Designing a minibinder against a bacterial antibiotic biosynthesis monooxygenase

A methionine flanked by two acidic residues marked the binding site on this target, an antibiotic biosynthesis monooxygenase from bacteria. It lay on a strand that offered a binder nonpolar surface, negative charge and backbone hydrogen-bonding groups within a short stretch. A neighbouring helical region made up most of the remaining site.

Target sequence: MLGREEEGILMFVVVAKIKAKAGKGDELAEVFKRLVDYVTENEADTLTYICSRSSKNPDEFVFFERYVNEKAFQDHTSSQQFIEMAAAMQGMVEGPVEMDTYQEIAGKF

Starting design, a minibinder of 73 residues: QSRREEMRGLGPWFKEFAEYNYERARRRNPSEEADRELERLVREIERAIENGPTDDDFRRFNPELFNLLMRMQ

Folding the sequences together gives this model.
């Protein structure tokens, strides 16, 4: 309704790091692309949702995520498509996902 | 092949996610109250694993876990 910046005076940021098992990087990338497509089409309150592969290690991925608020993030992680992505990546990931959260303070968009 | 096999893997994976990220956050911001909250959540996850976790279990777990982690950071 209002502009994203006006509704979220403090944008909620999430960074998630995920490692693929050896040989599973391309398969995992396809799972992540499906999630990004869903978010792009369906989550108006997820302002930024970028999946990147490490230039040093192609089995390493990072998500950079910006939400209007914490509730938008909770809605994202409770969505059916998030759960389906988590289920689909079983057997493809090495170790736990690393997640950190931040308060946005400035940016160029 | 099946959705059921994928769902069975989610329980242990989610428990590992919860414990790993909580420990990382705890190092920066220790809290006995938060420790007790995590222990309760982990027991709930363990019960769901025993009973065959469902999508609704993860919808319930996610807000509790992410609220805890956000408060710790």
């Amino acid at each position: 309704m209002l502009g994203r910046e006006e509704e979220g005076i403090l944008m909620f940021v999430v960074v998630a790091k995920i490692k693929a098992k050896a040989g599973k990087g391309d398969e995992l990338a396809e799972v992540f692309k499906r999630l990004v497509d869903y978010v792009t089409e369906n989550e108006a309150d997820t302002l930024t949702y970028i999946c990147s592969r490490s230039s040093k290690n192609p089995d390493e991925f990072v998500f950079f995520e910006r939400y209007v608020n914490e509730k938008a993030f909770q809605d994202h992680t409770s969505s059916q498509q998030f759960i389906e992505m988590a289920a689909a990546m079983q057997g493809m990931v090495e170790g736990p996902v690393e997640m950190d959260t931040y308060q946005e303070i400035a940016g160029k968009f | 092949q099946s959705r059921r096999e994928e769902m069975r893997g989610l329980g242990p994976w989610f428990k590992e996610f919860a414990e790993y990220n909580y420990e990382r956050a705890r190092r920066r911001n220790p809290s006995e109250e938060a420790d007790r909250e995590l222990e309760r959540l982990v027991r709930e996850i363990e019960r769901a694993i025993e009973n065959g976790p469902t999508d609704d279990d993860f919808r319930r777990f996610n807000p509790e876990l992410f609220n805890l982690l956000m408060r710790m950071q």

All structures and binding outcomes described here came from computation, and none was measured.

In the starting model, the binder's first helix ran from the target's A86 and A87 to the segment from P96 to D100, which included the methionine, M99. Its third helix reached M99 as well and lay against the target's F73, T77 and Q80. Each variant was made from the reference, the best design up to that point, and compared with it. The starting design was the first reference.

1. The mutation L10G removed a leucine side chain in the binder's first helix that had rested on the target's A86 and A87. Predicted binding was far weaker, and the variant could not be placed reliably on the target. Glycine offers almost no surface for packing and makes a helix more flexible, so either effect may have contributed. The leucine was kept.

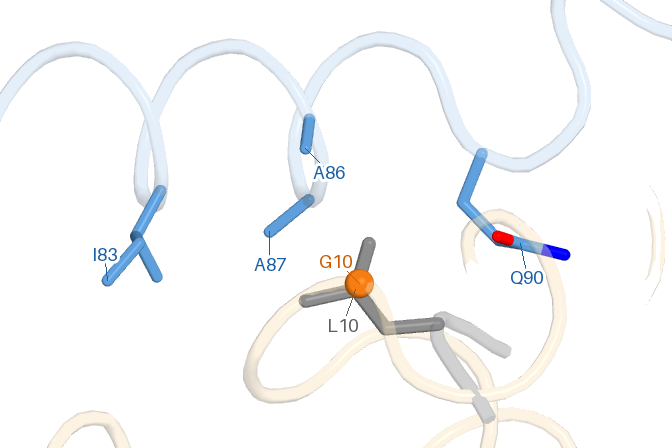
L10G is shown near the target's I83, A86, A87 and Q90, with the old side chain in gray, the new residue in orange and target residues in blue. The close-ups each come from a single predicted structure, whose polar contacts are dashed; the discussion ignores those that don't recur across predictions.

2. E6Y, E16D, F17Y and Y20F were made together in the first helix. E6 had touched the target's A87, E16 its P96, and F17 its V97 and M99, while Y20 had lain against P96 and E98 and hydrogen bonded to the latter. The variant ranked worse and was set aside. Y6 and Y17 kept their predecessors' contacts, but the shorter D16 hardly reached P96, and F20 lacked the hydroxyl needed to bond to E98. The binder's R28 also lost its salt bridge to the target's D100. A looser hold along this segment was a plausible cause, though no single mutation could be blamed.

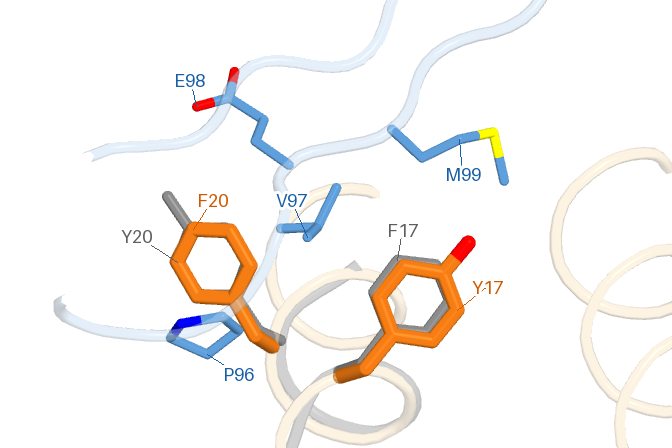
Y20F and F17Y are shown beside the target's P96, V97, E98 and M99.

3. R3K, E6K, Y20F and N21D were combined. R3 had only grazed the target's Q80, E84 and A87, E6 had touched A87, and Y20 had met P96 and E98. The binder's N21 had contacted the target's M99 and hydrogen bonded to the backbone of V97 and M99. This set was predicted to diminish binding greatly, and no dependable model of the complex emerged. N21D was one suspect, because an aspartate side chain cannot normally donate a hydrogen bond as asparagine does, and it would bring negative charge to an acidic strand.

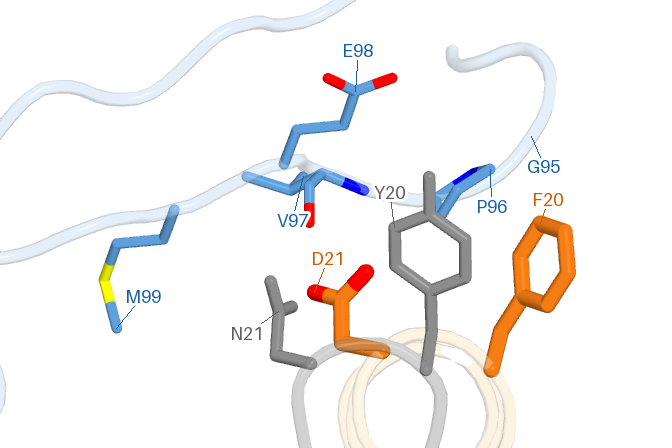
Y20F and N21D appear with the target segment from G95 to M99.

4. N21F, on its own, replaced the asparagine that had bonded to the target backbone at V97 and M99. The variant ranked far worse, and its position on the target was uncertain. A phenyl ring is much larger than an amide and cannot make the same hydrogen bonds. The position therefore seemed to need a compact polar group, despite the nonpolar target side chains nearby.

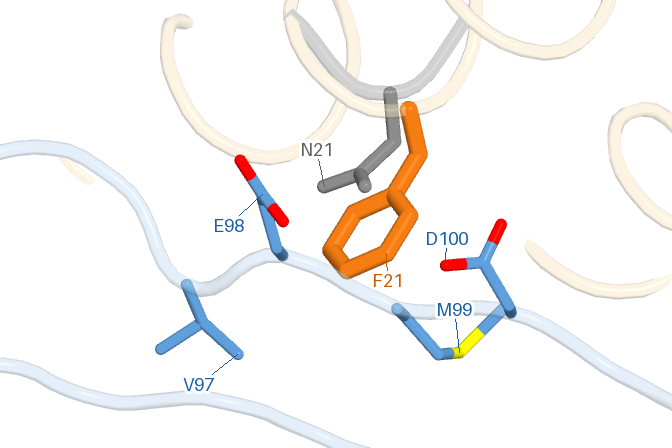
N21F is shown with the variant laid onto the reference pose, beside the target's V97, E98, M99 and D100.

5. This variant carried M7Q, L10E, R28N and Q73D. M7 had brushed the target's A87, L10 had covered A86 and A87, and R28 had paired with D100. The binder's terminal Q73 had touched the target's D100 and hydrogen bonded to T101. Together the mutations were expected to hurt badly. Without a trustworthy pose, the cause could only be inferred: L10E would set a charge against the target's alanines, while R28N and Q73D would make the binder more negative near D100.

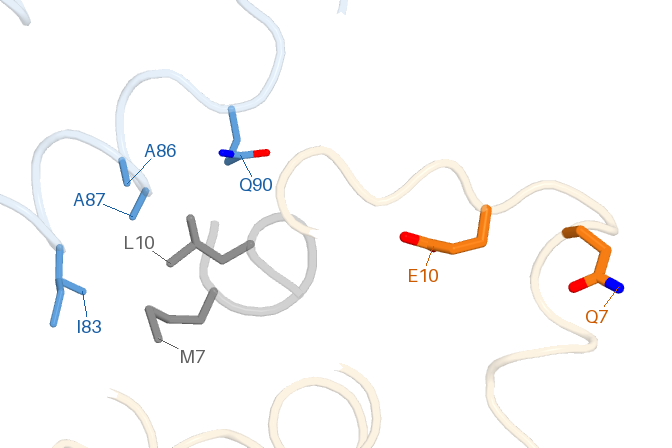
L10E and M7Q are overlaid on the reference pose near the target's I83, A86, A87 and Q90.

6. R24L changed a first-helix arginine that had formed salt bridges with the target's E98 and D100, lain against E98 and hydrogen bonded to the M99 backbone. Predicted binding was weaker, so the arginine stayed. Leucine still touched E98 but made none of the polar interactions, and the binder's Q73 lost its bond to the target's T101 backbone. The charged tip of the arginine probably supplied something that nonpolar contact could not replace on this acidic strand.

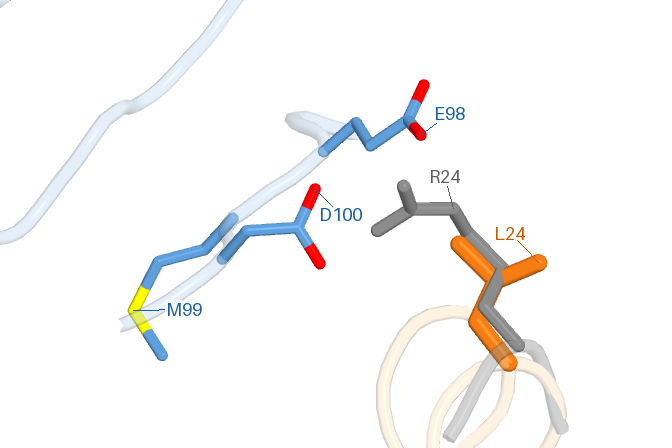
R24L is shown against the target's E98, M99 and D100.

7. L10T put threonine in place of the leucine that had sat on the target's A86 and A87. The ranking was essentially unchanged, and the reference was retained. T10 made only glancing contact with A86, A87 and Q90, while the binder's F14 now reached the target's A86 and its F66 reached F82. These gains may have offset the loss. Leucine itself appeared dispensable, which suggested that glycine had suffered from its flexibility or from having no side chain at all.

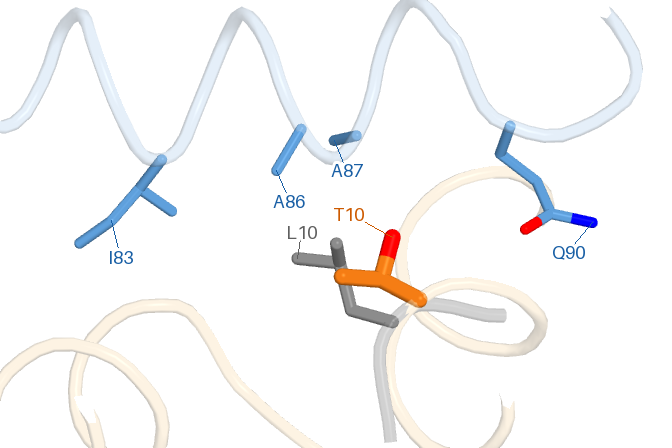
L10T appears beside the target's I83, A86, A87 and Q90.

8. E16H, Y20G and N21E in the first helix were joined by L69A in the third. E16 and Y20 had rested on the target's P96, Y20 had also bonded to E98, N21 had held the backbone of V97 and M99, and L69 had touched M99. The combination was predicted to diminish binding sharply and gave no reliable complex. Removing the tyrosine ring, shortening the leucine and exchanging an amide for a longer acid probably disrupted the strand contacts, but the effects could not be separated.

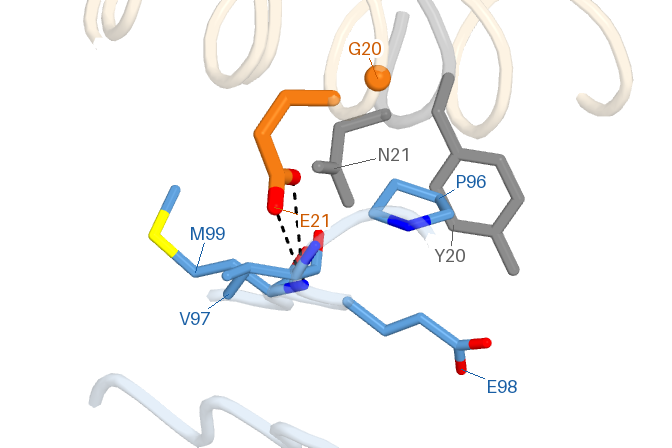
N21E and Y20G are shown along the target's P96, V97, E98 and M99.

9. E6D shortened an acidic side chain early in the first helix, where it had touched the target's A87. Predicted binding stayed about the same, and the mutation was not carried forward. D6 still met A87. Elsewhere, the binder's R3 gained a salt bridge to the target's E84, its D55 came close to that same acid, and its R28 lost the bridge to D100. These changes may have roughly cancelled, and side-chain length at position 6 seemed to matter little.

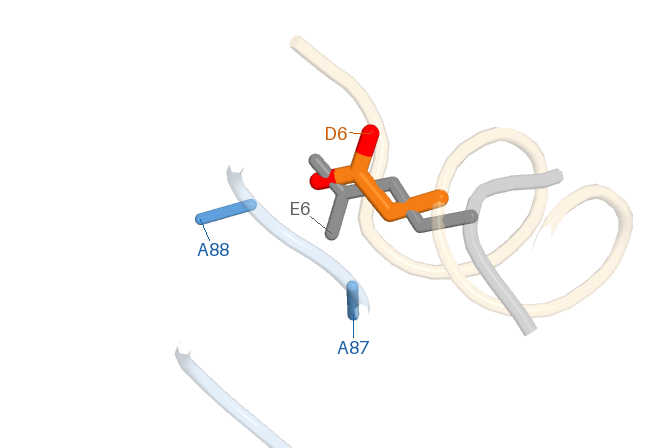
E6D is shown next to the target's A87 and A88.

10. W13F placed a smaller aromatic ring in the first helix, where tryptophan had lain against the target's M89 and Q90. The mutation was predicted to boost binding, and the variant became the reference. F13 kept those contacts and also reached the target's V93 and V97. The binder's neighbouring F14 settled against the target's F82 and A86, although R28 lost its salt bridge to D100. The smaller ring probably fitted more snugly into the nonpolar hollow between the target's helix and the loop that followed it.

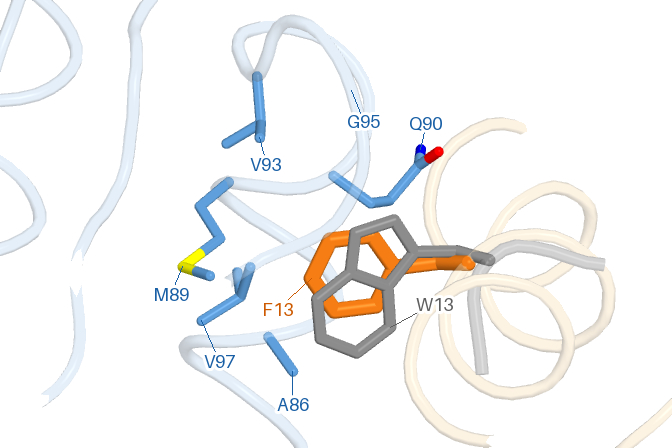
W13F is shown among the target's A86, M89, Q90, V93, G95 and V97.

11. R3K, F14L, R24A and D55N were added to the F13 design. R3 had skimmed the target's Q80, E84 and A87, F14 had touched F82 and A86, and R24 had engaged E98, M99 and D100. In the third helix, D55 had bonded to the target's Q80 and touched I83, close to the like charge of E84. The variant ranked far worse and was dropped. K3 formed a salt bridge with E84 and N55 kept the bond to Q80, but neither L14 nor A24 held a lasting contact. Given the earlier result with R24L, losing the arginine was probably part of the cause.

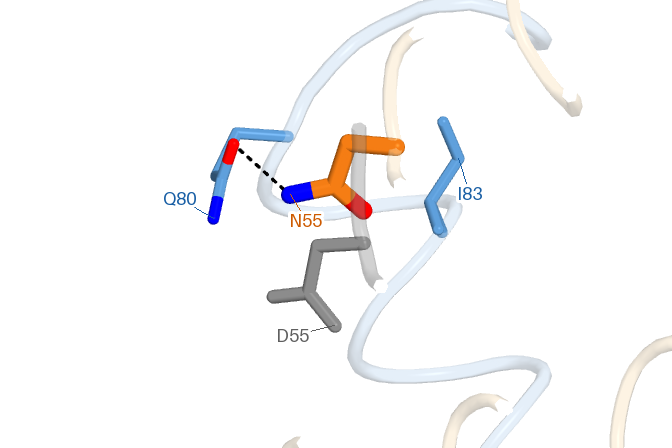
D55N appears with the target's Q80 and I83.

12. M7F in the first helix was combined with D55A, N62F and M70Q in the third. M7 had scarcely met the target's A87, D55 had bonded to Q80 near E84, and N62 had bonded to the T77 backbone. The binder's M70 had lain against the target's F12, E70, F73 and Q74. Predicted binding was stronger, and all four mutations passed into the new reference. F7 spread over the target's I83, E84 and A87, F62 rested on T77 and F82, and the binder's Q70 hydrogen bonded to the target's E70. A55 made little contact but no longer held a negative charge near E84. Wider aromatic packing, less repulsion and the new hydrogen bond could each have contributed.

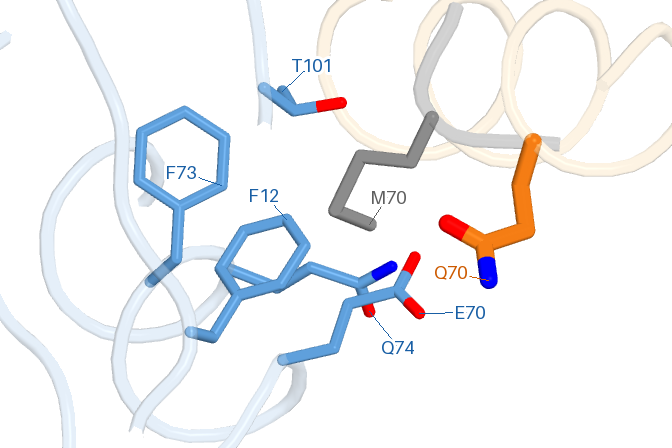
The binder's M70Q is shown with the target's F12, E70, F73, Q74 and T101.

13. F58M, R59N, F62K and F66W all altered the third helix. F58 had touched the target's I83, R59 had hydrogen bonded to Q80 and the S78 backbone, F62 had covered T77 and F82, and F66 had met F73, T77 and M99. The set was expected to hurt severely and was not kept. No credible pose was obtained. Changing so much of this helix face probably spoiled its fit to the target's helical region, although the share of each mutation remained unknown.

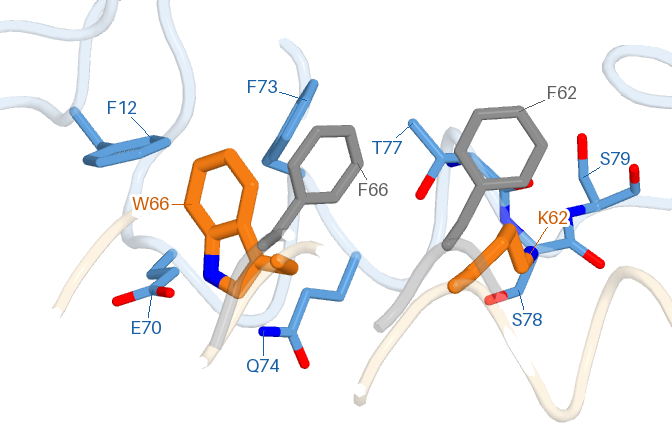
F66W and F62K are laid onto the reference pose near the target's F12, E70, F73, Q74, T77, S78 and S79.

14. F13I substituted a branched aliphatic side chain for the ring that had contacted the target's M89, Q90, V93 and V97. It ranked worse, leaving phenylalanine in place. I13 touched only Q90, and the binder's L10 lost contact with A87, although the backbone of its G9 gained a hydrogen bond to Q90. Taken with the tryptophan result, this suggested that shape mattered here: isoleucine seemed too short to fill the hollow, and tryptophan too bulky to enter it as well as phenylalanine did.

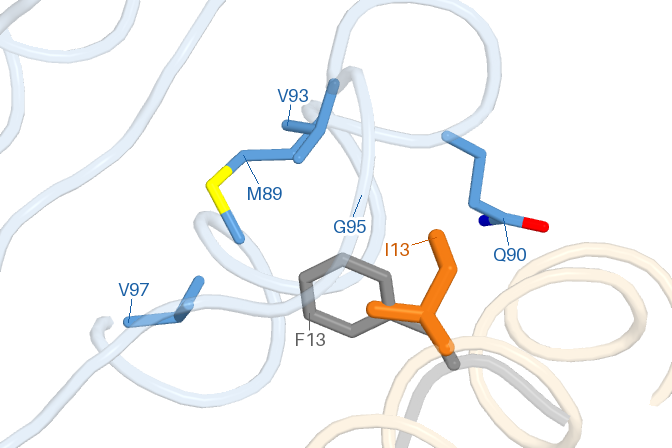
F13I is shown among the target's M89, Q90, V93, G95 and V97.

15. Q70L replaced the third-helix glutamine that had hydrogen bonded to the target's E70. The mutation was predicted to diminish binding, and glutamine was retained. Leucine lay against the target's F12, E70 and T101 but could not form the hydrogen bond. A polar partner for the glutamate was apparently worth more than added nonpolar contact, perhaps because covering a carboxylate without bonding to it is costly.

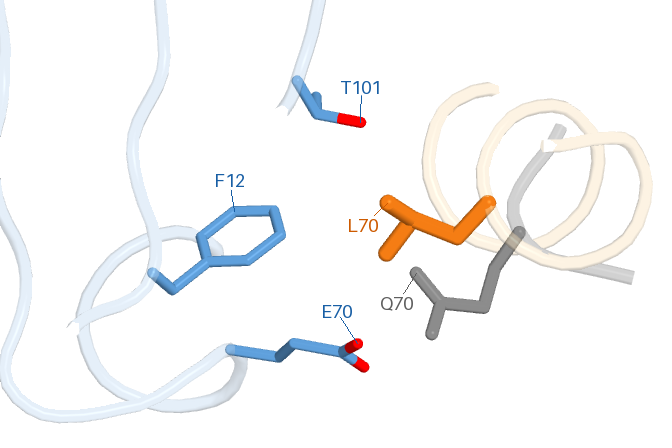
The binder's Q70L appears beside the target's F12, E70 and T101.

16. L10N and F17Y in the first helix were made with P63T and F66W in the third. L10 had rested on the target's A86 and A87, F17 on V97 and M99, and F66 on F73, T77 and M99, while P63 had only brushed Q74 and S78. Predicted binding was much weaker, so the reference stood. N10 hydrogen bonded to the target backbone at I83 and A87, Y17 and T63 kept the earlier contacts, and W66 reached the target's F12, E70, F73, Q74, M99 and T101. The binder's F7 lost its contacts with E84 and A87. These contacts did not readily explain so large a decline, though burial of polar groups or crowding by tryptophan may have played a part.

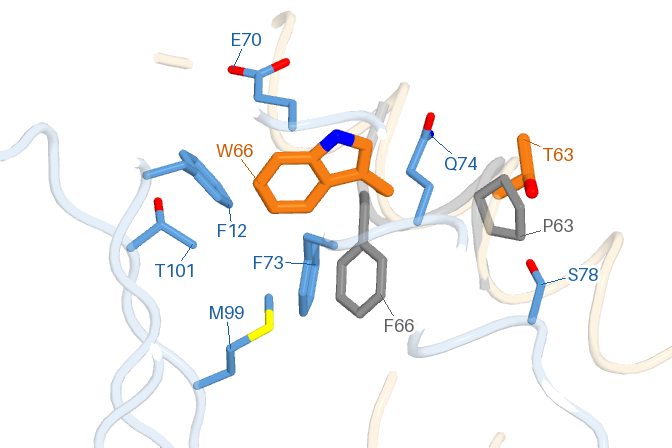
F66W and P63T are shown with the target's F12, E70, F73, Q74, S78, M99 and T101.

The best design was variant 12, which carried M7F, W13F, D55A, N62F and M70Q. It ranked far better than the starting design, and its interface was predicted with confidence.

Final sequence: QSRREEFRGLGPFFKEFAEYNYERARRRNPSEEADRELERLVREIERAIENGPTADDFRRFFPELFNLLQRMQ

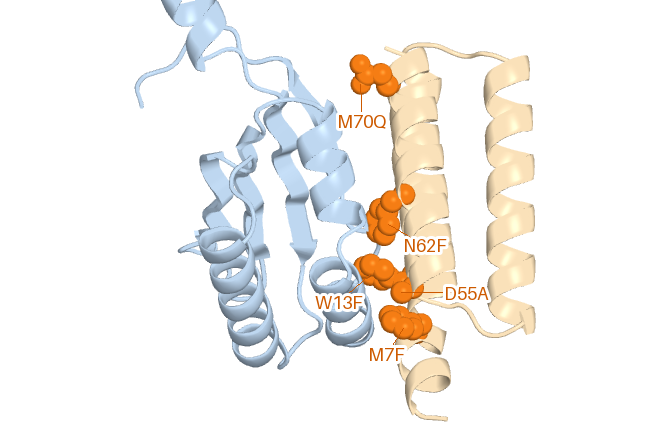
The whole final complex is shown with the target in pale blue, the binder in pale orange and the side chains that differ from the start as orange spheres.

Along the target's strand, the predictions favored a small amide at binder position 21 to bond with the backbone of V97 and M99, and an arginine at position 24 to pair with E98 and D100. At position 13 they favored phenylalanine over tryptophan or isoleucine for the hollow lined by the target's M89, V93 and V97. At position 70, a glutamine able to bond to the target's E70 was preferred to leucine.

The favored design also placed the binder's F17, Y20 and F66 around the target segment from P96 to M99, and its F7, F58 and F62 on the helical surface around F82 and I83, with R59 bonding nearby. Support for these residues was less direct, since they were changed only in combination. Binder position 6 tolerated a shorter acid, and position 10 tolerated threonine. The predictions argued most clearly against glycine at position 10 and a bulky ring at position 21, and more tentatively against adding negative charge opposite the target's acidic strand.